Researcher: The target is a Sphingobacterium protein of the lipid A deacylase LpxR family.

Target sequence: MLFKINRFICRFSIGFVVFTMFLSSAFSQERLPHLLEFQSDNDVYLMNGQDRYYTNGLIVTYSVPLQQKSDRRTDILSFQLGHQLYNGIEVQAGNSLYWDRPSTAYLFLNGEFQRVYGDEWVWTAKAEVNVIGKGAKGKEVQKYVHRLLSMYEVESWASELNTSVGADVESKLSKKIWRSTSNKLELSGGGTLRAGMAFSHASAQVTLRFGKLADYYTSHFTKTGGFLNTDNEYYLFYTPSYTYQLYNATIQGGPFSRDKQKFYEIEPYIMKHYIGGAWSNRKIYVDAGFVFNTKEGKKMYSNHQYGTIRLGLRF

Starting minibinder sequence: MSPFEHFFMFLKEQRRQRLYYALWKQGKISGDELDLYYRVYNEGTATPEEREYFFRVMKKYLGDLL

A model of the two together, with the target as the first chain:
């Protein structure tokens, strides 16, 4: 009896030690393989809400790292669901009644693959399915949000596009260009190509970051930070971008839609200014800022701007 | 033009656009005058006569933003 009890206690003690060593090893790496991001865009965040052009955006993203096959390669898979609202203004000129752009939502679901390769580059490829027009429920969502927030009546949707379902692909390549010897200032940049039924364009962008910066390739800025146990970051950023636009279904309607109207011509060149701040630790990141954009359509009365807030939670 | 220079021009442009839109919302200018603004600044298709009319009439509202 004594030998059986002692052998049982020894086996249990060994099993407990092995199990606790396994758990301790797992927790000591502090890997947080899940990322959930919430992004909210609104033109009222600038205190001068006009409820025109890009009026509201709600985007949720879920990301996980893939099994690493090389020390020089970090692969991330993301899924994104988003809804964006666009509204024009009604103009009466003489006997003509028109809108300077159509009203529509843009509902999208995409999968994204990102590869961080050594300290050399970040590559992103995205495939998307989307809906524009009445089927994207922009009028209904705007009505719900306005009622929930005790806001004024829903805007006119008389210019709403007909439903169009589409598919798009996108590729982006970016890299660190330069970093100061103090490690407080960094320039990075890249290009984006998109071919799709909703949008087709080519873009170039650069980002200037100033503050307490992790390395570019392990930063929350490039999404990899929490997966690689990056230190805390806080910085201001400025991202000017320039886009050559070939197609925009939110203005022109879908490519197979009856809304394909020559009256709504796109601007071929778009300049954006994105200015903001970011803070992150291992578990949480927050960024917020303002986007200032030239008009996307030739008939649009003005340039526009909106505020953007993003919260990321790693677990 | 540098991105910073473009940004400052963007801010001036936007202030002009907001003021002119507010005049239209207040009924101080017509929809025809709002459309003329598009042809003057956005499309560049206004005739010399239309441009002269626009700048003469709008000087009191837009002033230095013209």
């Amino acid at each position: 009896m004594l030998f059986k009890i002692n052998r049982f206690i020894c086996r249990f003690s060994i099993g407990f030690v092995v199990f606790t060593m396994f758990l301790s090893s797992a927790f000591s790496q502090e890997r947080l393989p899940h990322l959930l991001e919430f992004q909210s865009d609104n033109d009222v965040y600038l205190m001068n809400g006009q409820d025109r052009y890009y009026t509201n955006g709600l985007i949720v993203t879920y990301s996980v790292p893939l099994q690493q096959k090389s020390d020089r390669r970090t692969d991330i898979l993301s899924f994104q669901l988003g809804h964006q609202l666009y509204n024009g203004i009604e103009v009466q000129a003489g006997n003509s009644l028109y809108w300077d752009r159509p009203s529509t939502a843009y509902l999208f679901l995409n999968g994204e693959f990102q590869r961080v390769y050594g300290d050399e580059w970040v590559w992103t490829a995205k495939a998307e399915v989307n809906v524009i027009g009445k089927g994207a429920k922009g009028k209904e969502v705007q009505k719900y949000v306005h009622r929930l927030l005790s806001m004024y009546e829903v805007e006119s949707w008389a210019s709403e596009l007909n439903t169009s379902v589409g598919a798009d692909v996108e590729s982006k390549l970016s890299k660190k260009i330069w970093r100061s010897t103090s490690n407080k200032l960094e320039l990075s940049g890249g290009g984006t190509l998109r071919a799709g039924m909703a949008f087709s364009h080519a873009s170039a962008q650069v980002t200037l970051r100033f503050g307490k910066l992790a390395d570019y390739y392990t930063s929350h800025f490039t999404k990899t930070g929490g997966f690689l146990n990056t230190d805390n970051e806080y910085y201001l950023f400025y991202t000017p971008s320039y886009t050559y636009q070939l197609y925009n279904a939110t203005i022109q309607g879908g490519p197979f839609s009856r809304d394909k109207q020559k009256f709504y011509e796109i601007e071929p060149y778009i300049m954006k200014h994105y200015i903001g701040g970011a803070w992150s630790n291992r578990k949480i990141y927050v960024d917020a800022g303002f986007v200032f954009n030239t008009k996307e359509g030739k008939k649009m009365y003005s340039n526009h701007q909106y505020g953007t807030i993003r919260l990321g939670l790693r677990f | 033009m540098s991105p910073f220079e473009h940004f400052f021009m963007f801010l001036k442009e936007q202030r002009r656009q907001r003021l002119y839109y507010a005049l239209w919302k207040q009924g101080k200018i017509s929809g025809d005058e709002l459309d003329l603004y598009y042809r003057v600044y956005n499309e560049g298709t206004a005739t010399p006569e239309e441009r002269e009319y626009f700048f003469r009439v709008m000087k009191k509202y837009l002033g230095d933003l013209l």

Modeller: The structures and effects on binding are all computed, so they are plausible estimates rather than measurements.

Researcher: The first trial is R18→D, in the binder's first helix, where the arginine only grazes target N48 and Q305. What happens?

Modeller: Predicted binding is stronger, and this becomes the working design. The aspartate forms a hydrogen bond to target Q50 and a salt bridge with R52. A negative charge probably suits this loop better than another positive one.

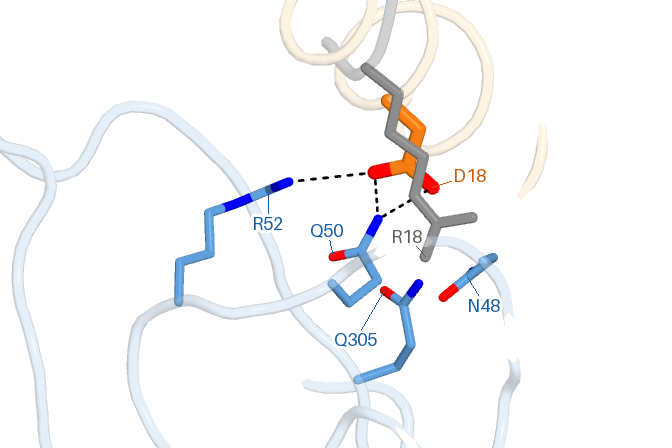
R18→D near target N48, Q50, R52 and Q305, with the old side chain gray, the new one orange and target residues blue. Each close-up shows one of several predicted models, with close polar atoms joined by dashes; the description keeps to bonds found in a majority of the models.

Researcher: What about Q17→D? The glutamine lies against target Y301 and S302 and hydrogen-bonds to the backbone of N303.

Modeller: It is predicted to be neutral, so Q17 stays. Aspartate loses the N303 bond but keeps the other contacts, including a backbone hydrogen bond with target Y301, which may be enough.

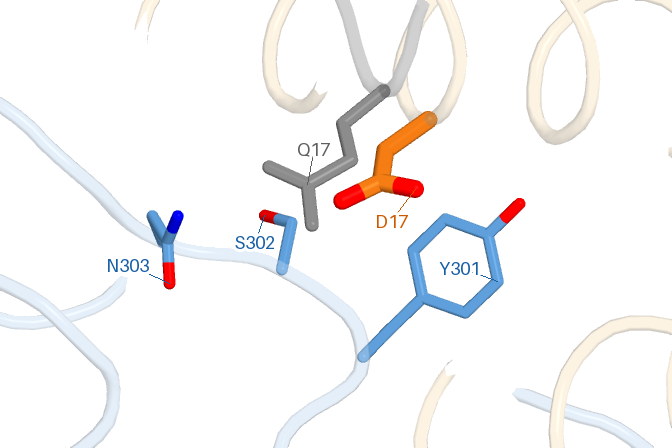
Q17→D beside target Y301, S302 and N303.

Researcher: Take F10→E + L11→F + Q14→K + D32→E. Binder F10 rests on target F292, N293, T294 and N303. Binder L11 touches target F292, Q14 touches Q305, and D32, in the second helix, meets A93 and G94.

Modeller: The combination is predicted to be severely damaging, and no reliable bound arrangement emerges. Putting a charge beside target F292 could be costly, but the mutations cannot be judged separately.

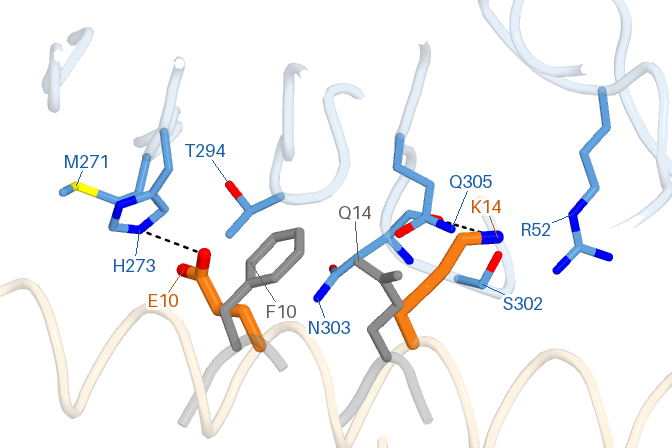
Q14→K and F10→E, with target residues including R52, T294, N303 and Q305.

Researcher: And F7→W + L11→F + Y21→M + L34→K? Binder F7 sits against target H273, I275 and F292, the last shared with binder L11. Binder Y21 contacts target R52, I89 and Y301, while L34 contacts V91 and Y301.

Modeller: Predicted binding is much weaker, with no trustworthy placement of the binder. Crowding near target F292 and lost packing around Y301 are both possible causes.

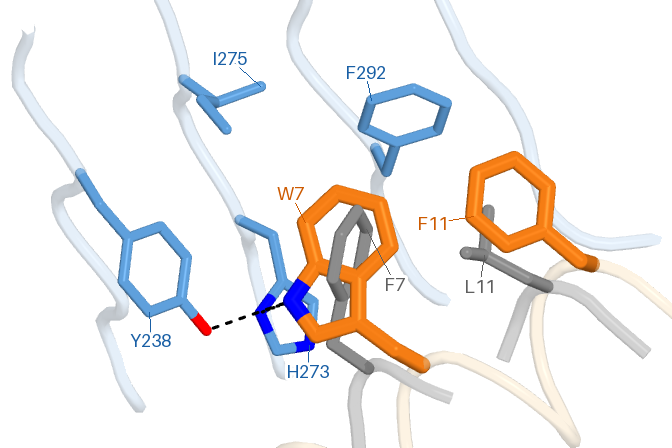
F7→W and L11→F near target Y238, H273, I275 and F292.

Researcher: How does F7→I fare alone, replacing the ring that lies on target strand residues H273, I275 and F292?

Modeller: It is predicted to be strongly deleterious. Isoleucine touches target Y238 and H273 but loses I275 and F292, and binder P3 and F4 lose contacts too. The shorter, branched side chain apparently cannot span this patch.

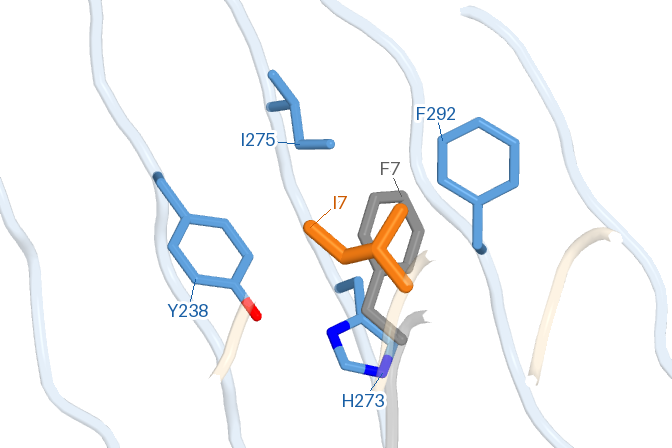
F7→I among target Y238, H273, I275 and F292.

Researcher: In the second helix, binder N42 hydrogen-bonds to the backbone of target M300. What does N42→D do?

Modeller: It weakens predicted binding. Aspartate trades that bond for a salt bridge with target K295, while binder Q17, Y21 and Y37 each lose contacts with target Y301. The charge pair seems not to repay the poorer fit along this loop.

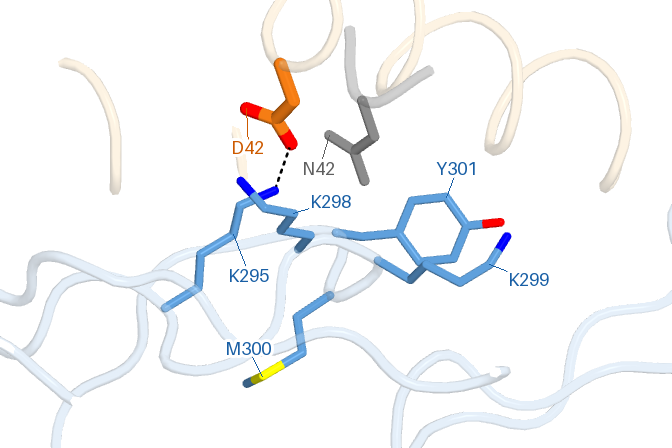
N42→D beside target K295, K298, K299, M300 and Y301.

Researcher: Consider F7→P + Y20→T + Y38→I + R51→K. Binder F7 covers the strand patch, and Y20 only brushes target Y301. Binder Y38 contacts target V91, D100, K299 and Y301, while R51, in the third helix, has no lasting contact.

Modeller: Together they are predicted to be deleterious. The binder shifts, with proline keeping only target H273 and isoleucine only Y301. Binder T20 and K51 make little or no contact. Losing the F7 ring is a likely cause, though this trial does not isolate it.

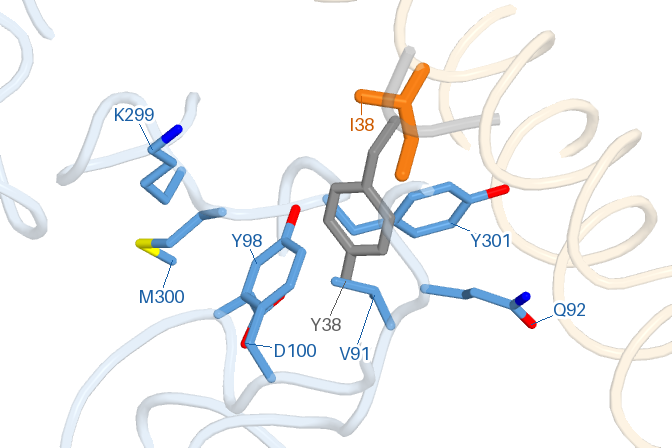
Y38→I with target residues including V91, D100, K299 and Y301.

Researcher: What of F10→Y + Y21→D + W24→V + Y37→I? Binder F10 lies on target F292 to T294 and N303, Y21 on R52, I89 and Y301, W24 on I89, and Y37 on Y301.

Modeller: Predicted binding falls sharply. Binder Y10 adds hydrogen bonds to target N293, H304 and Q305, but V24 and I37 lose steady contact. Binder D21 bonds to target Y301 and pairs with R52, while binder D18 loses its salt bridge. The new polar contacts probably cannot replace the aromatic packing.

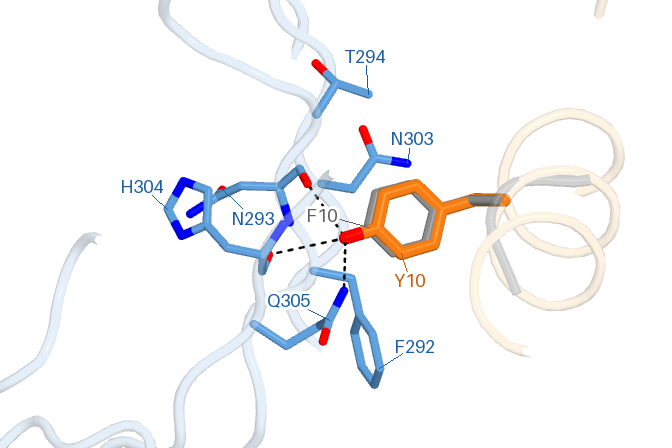
F10→Y beside target F292 to T294 and N303 to Q305.

Researcher: Suppose the mutation is F7→A, at the position facing target H273, I275 and F292.

Modeller: That is predicted to be highly damaging. Alanine reaches only target H273. With no other contacts changing, the ring's coverage of I275 and F292 looks important in itself.

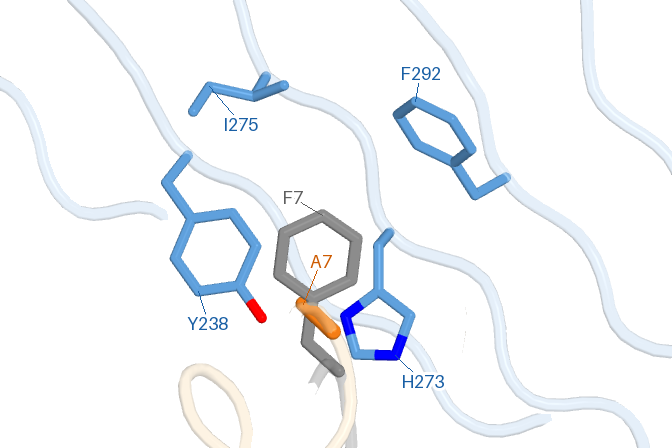
F7→A near target Y238, H273, I275 and F292.

Researcher: How about N42→R, replacing the asparagine bonded to the target's M300 backbone?

Modeller: Predicted binding is weaker. Arginine bonds to the backbone of target Y301 but presses against the similarly charged K295. Repulsion may contribute, yet since aspartate also fares worse, a small neutral amide may simply fit this loop better.

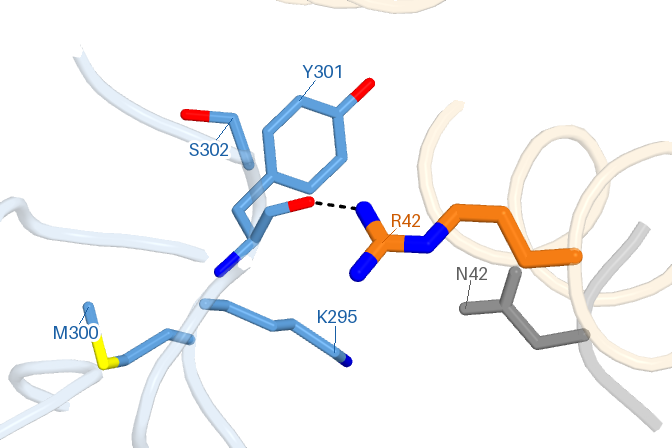
N42→R near target K295, M300, Y301 and S302, with the old binder overlaid on the new pose.

Researcher: What does Y20→T do alone? That first-helix tyrosine only skims target Y301.

Modeller: It is predicted to be beneficial and joins R18→D in the working design. Threonine hardly touches Y301 either, so its own contacts do not explain the gain. Elsewhere, binder Q14 and Y21 gain bonds to the target backbone at H304 and E90, while some other contacts disappear.

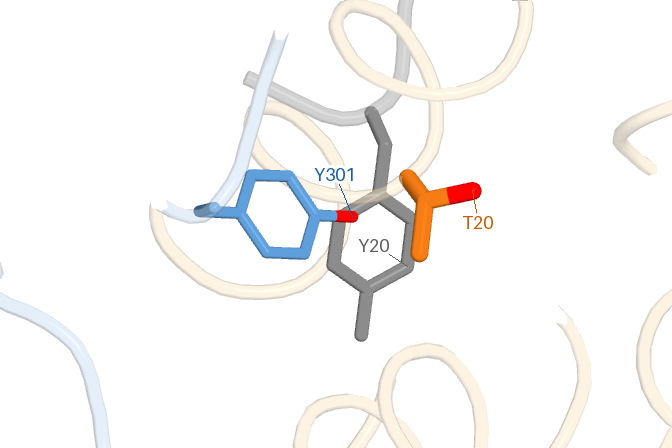
Y20→T beside target Y301.

Researcher: Binder H6 lies against target M271 and H273 and hydrogen-bonds to the latter. What follows from H6→L?

Modeller: Weaker predicted binding. Leucine makes only glancing contact with those residues, and its side chain cannot hydrogen-bond. This site seems to prefer a flat, polar ring.

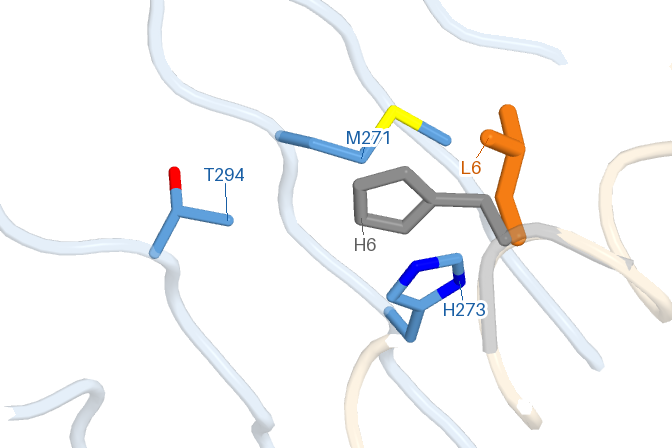
H6→L near target M271, H273 and T294.

Researcher: And D18→L, where the aspartate engages target Q50 and R52?

Modeller: The mutation is predicted to be very damaging, leaving no dependable bound structure. Leucine can supply neither the hydrogen bond nor the salt bridge, which suggests that these help anchor the binder.

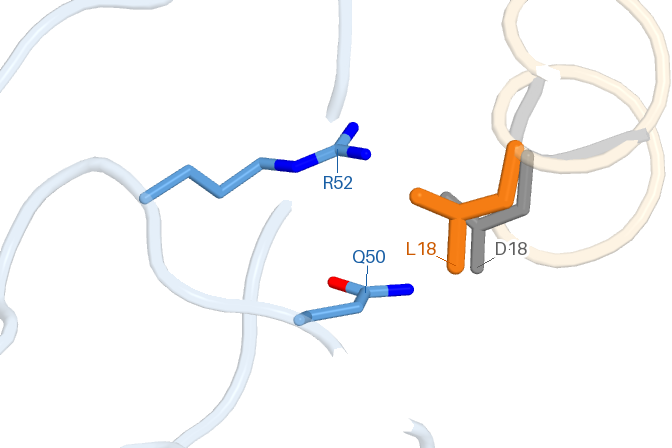
D18→L beside target Q50 and R52, with the variant overlaid on the earlier design's pose.

Researcher: Next is F4→I + F10→L + Q14→S + Y38→I. Binder F4 grazes target Y238, and F10 covers F292 to T294 and N303. Binder Q14 now bonds to the target backbone at N303 and H304, and Y38 at K298.

Modeller: Predicted binding is stronger, and all four enter the working design. Binder I4 still grazes target Y238, and L10 keeps the ring's partners. Binder S14 hydrogen-bonds to target N303 and Q305, and I38 settles against Y301. Smaller side chains may seat the helices better, but no single mutation can take the credit.

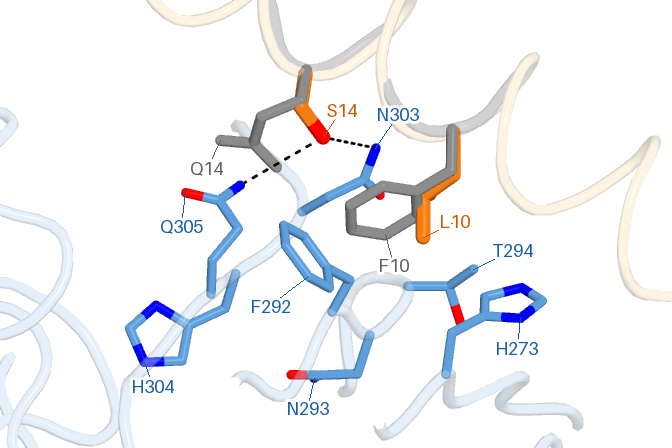
F10→L and Q14→S near target H273, F292 to T294 and N303 to Q305.

Researcher: What about H6→V + L10→Y + W24→R + D35→T? Binder H6 meets target M271 and H273, and L10 the patch around F292. Binder W24 now rests on target E90 and L97, while D35 touches A93 and bonds to the G94 backbone.

Modeller: This set is predicted to be deleterious. Binder Y10 adds hydrogen bonds, T35 keeps the bond to target G94, and R24 swaps its packing for a bond to target Q92's backbone. Valine loses the bond to target H273, as leucine does, which may explain part of the decline.

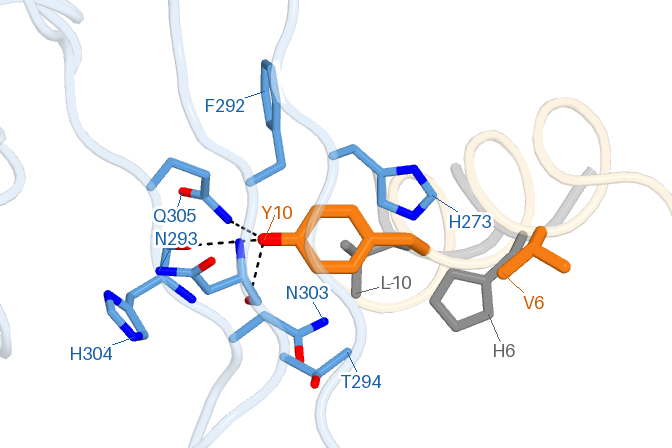
L10→Y and H6→V with target residues including H273, F292, N293, H304 and Q305.

Researcher: How does F7→Y + L10→V + E13→D + D35→L fare? Binder F7 and L10 both lie on target F292, E13 hydrogen-bonds to target N303, and D35 meets target A93 and G94.

Modeller: Predicted binding is far weaker, and the binder's position is too uncertain to read contacts from. An added hydroxyl may suit the F7 site poorly, but the other mutations could equally be responsible.

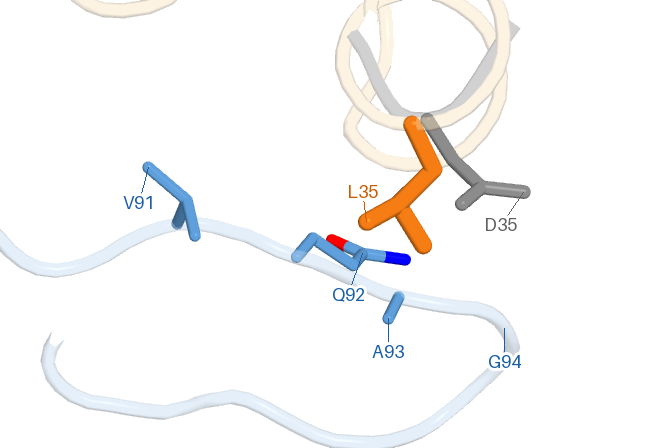
D35→L near target V91, Q92, A93 and G94, with the variant overlaid on the earlier design's pose.

Researcher: And L11→Y, where the leucine touches target F292?

Modeller: It is predicted to be tolerated, with no clear gain, so L11 stays. Tyrosine also lies against F292, suggesting there is room for a ring but little use for one.

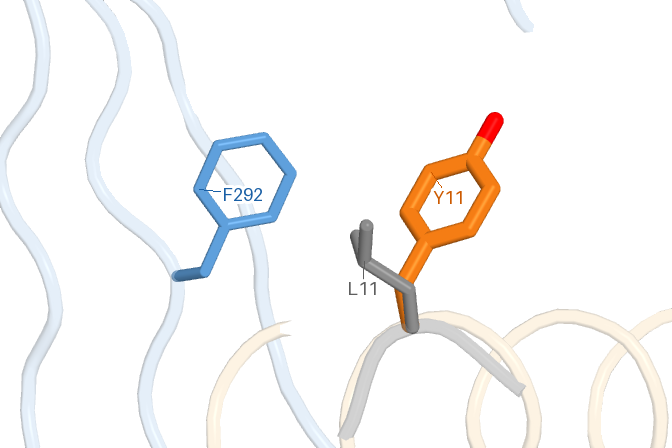
L11→Y beside target F292.

Researcher: Which design comes out best overall?

Modeller: The one carrying F4→I + F10→L + Q14→S + R18→D + Y20→T + Y38→I, whose predicted binding is much stronger than the starting design's.

Its sequence: MSPIEHFFMLLKESRRQDLTYALWKQGKISGDELDLYIRVYNEGTATPEEREYFFRVMKKYLGDLL

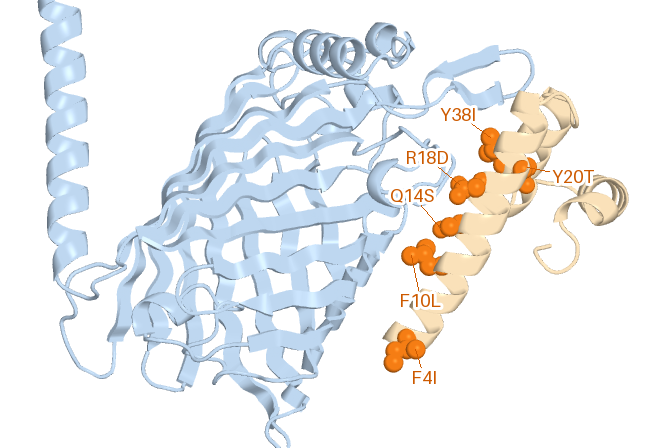
The whole final complex, with the target pale blue, the binder pale orange and side chains that differ from the start as orange spheres.

Researcher: What does this target want from a binder?

Modeller: Along the first helix, the predictions favor phenylalanine at binder position 7, spanning target H273, I275 and F292, and histidine at 6, bonding to target H273. They also favor aspartate at 18, facing target Q50 and R52, and threonine over tyrosine at 20, for unclear reasons. In the second helix, they prefer a neutral asparagine at 42, bonded to the target's loop backbone.

Combined mutations give less certain support to leucine at binder position 10, serine at 14, and a hydrophobic cluster of binder Y21, L34, Y37 and I38 around target Y301. Binder positions 11 and 17 each tolerate the substitution tried alone.

The predictions argue against shrinking binder F7, putting leucine at 6 or 18, or placing either charge at 42. They also suggest caution in trading existing packing for extra hydrogen bonds or salt bridges.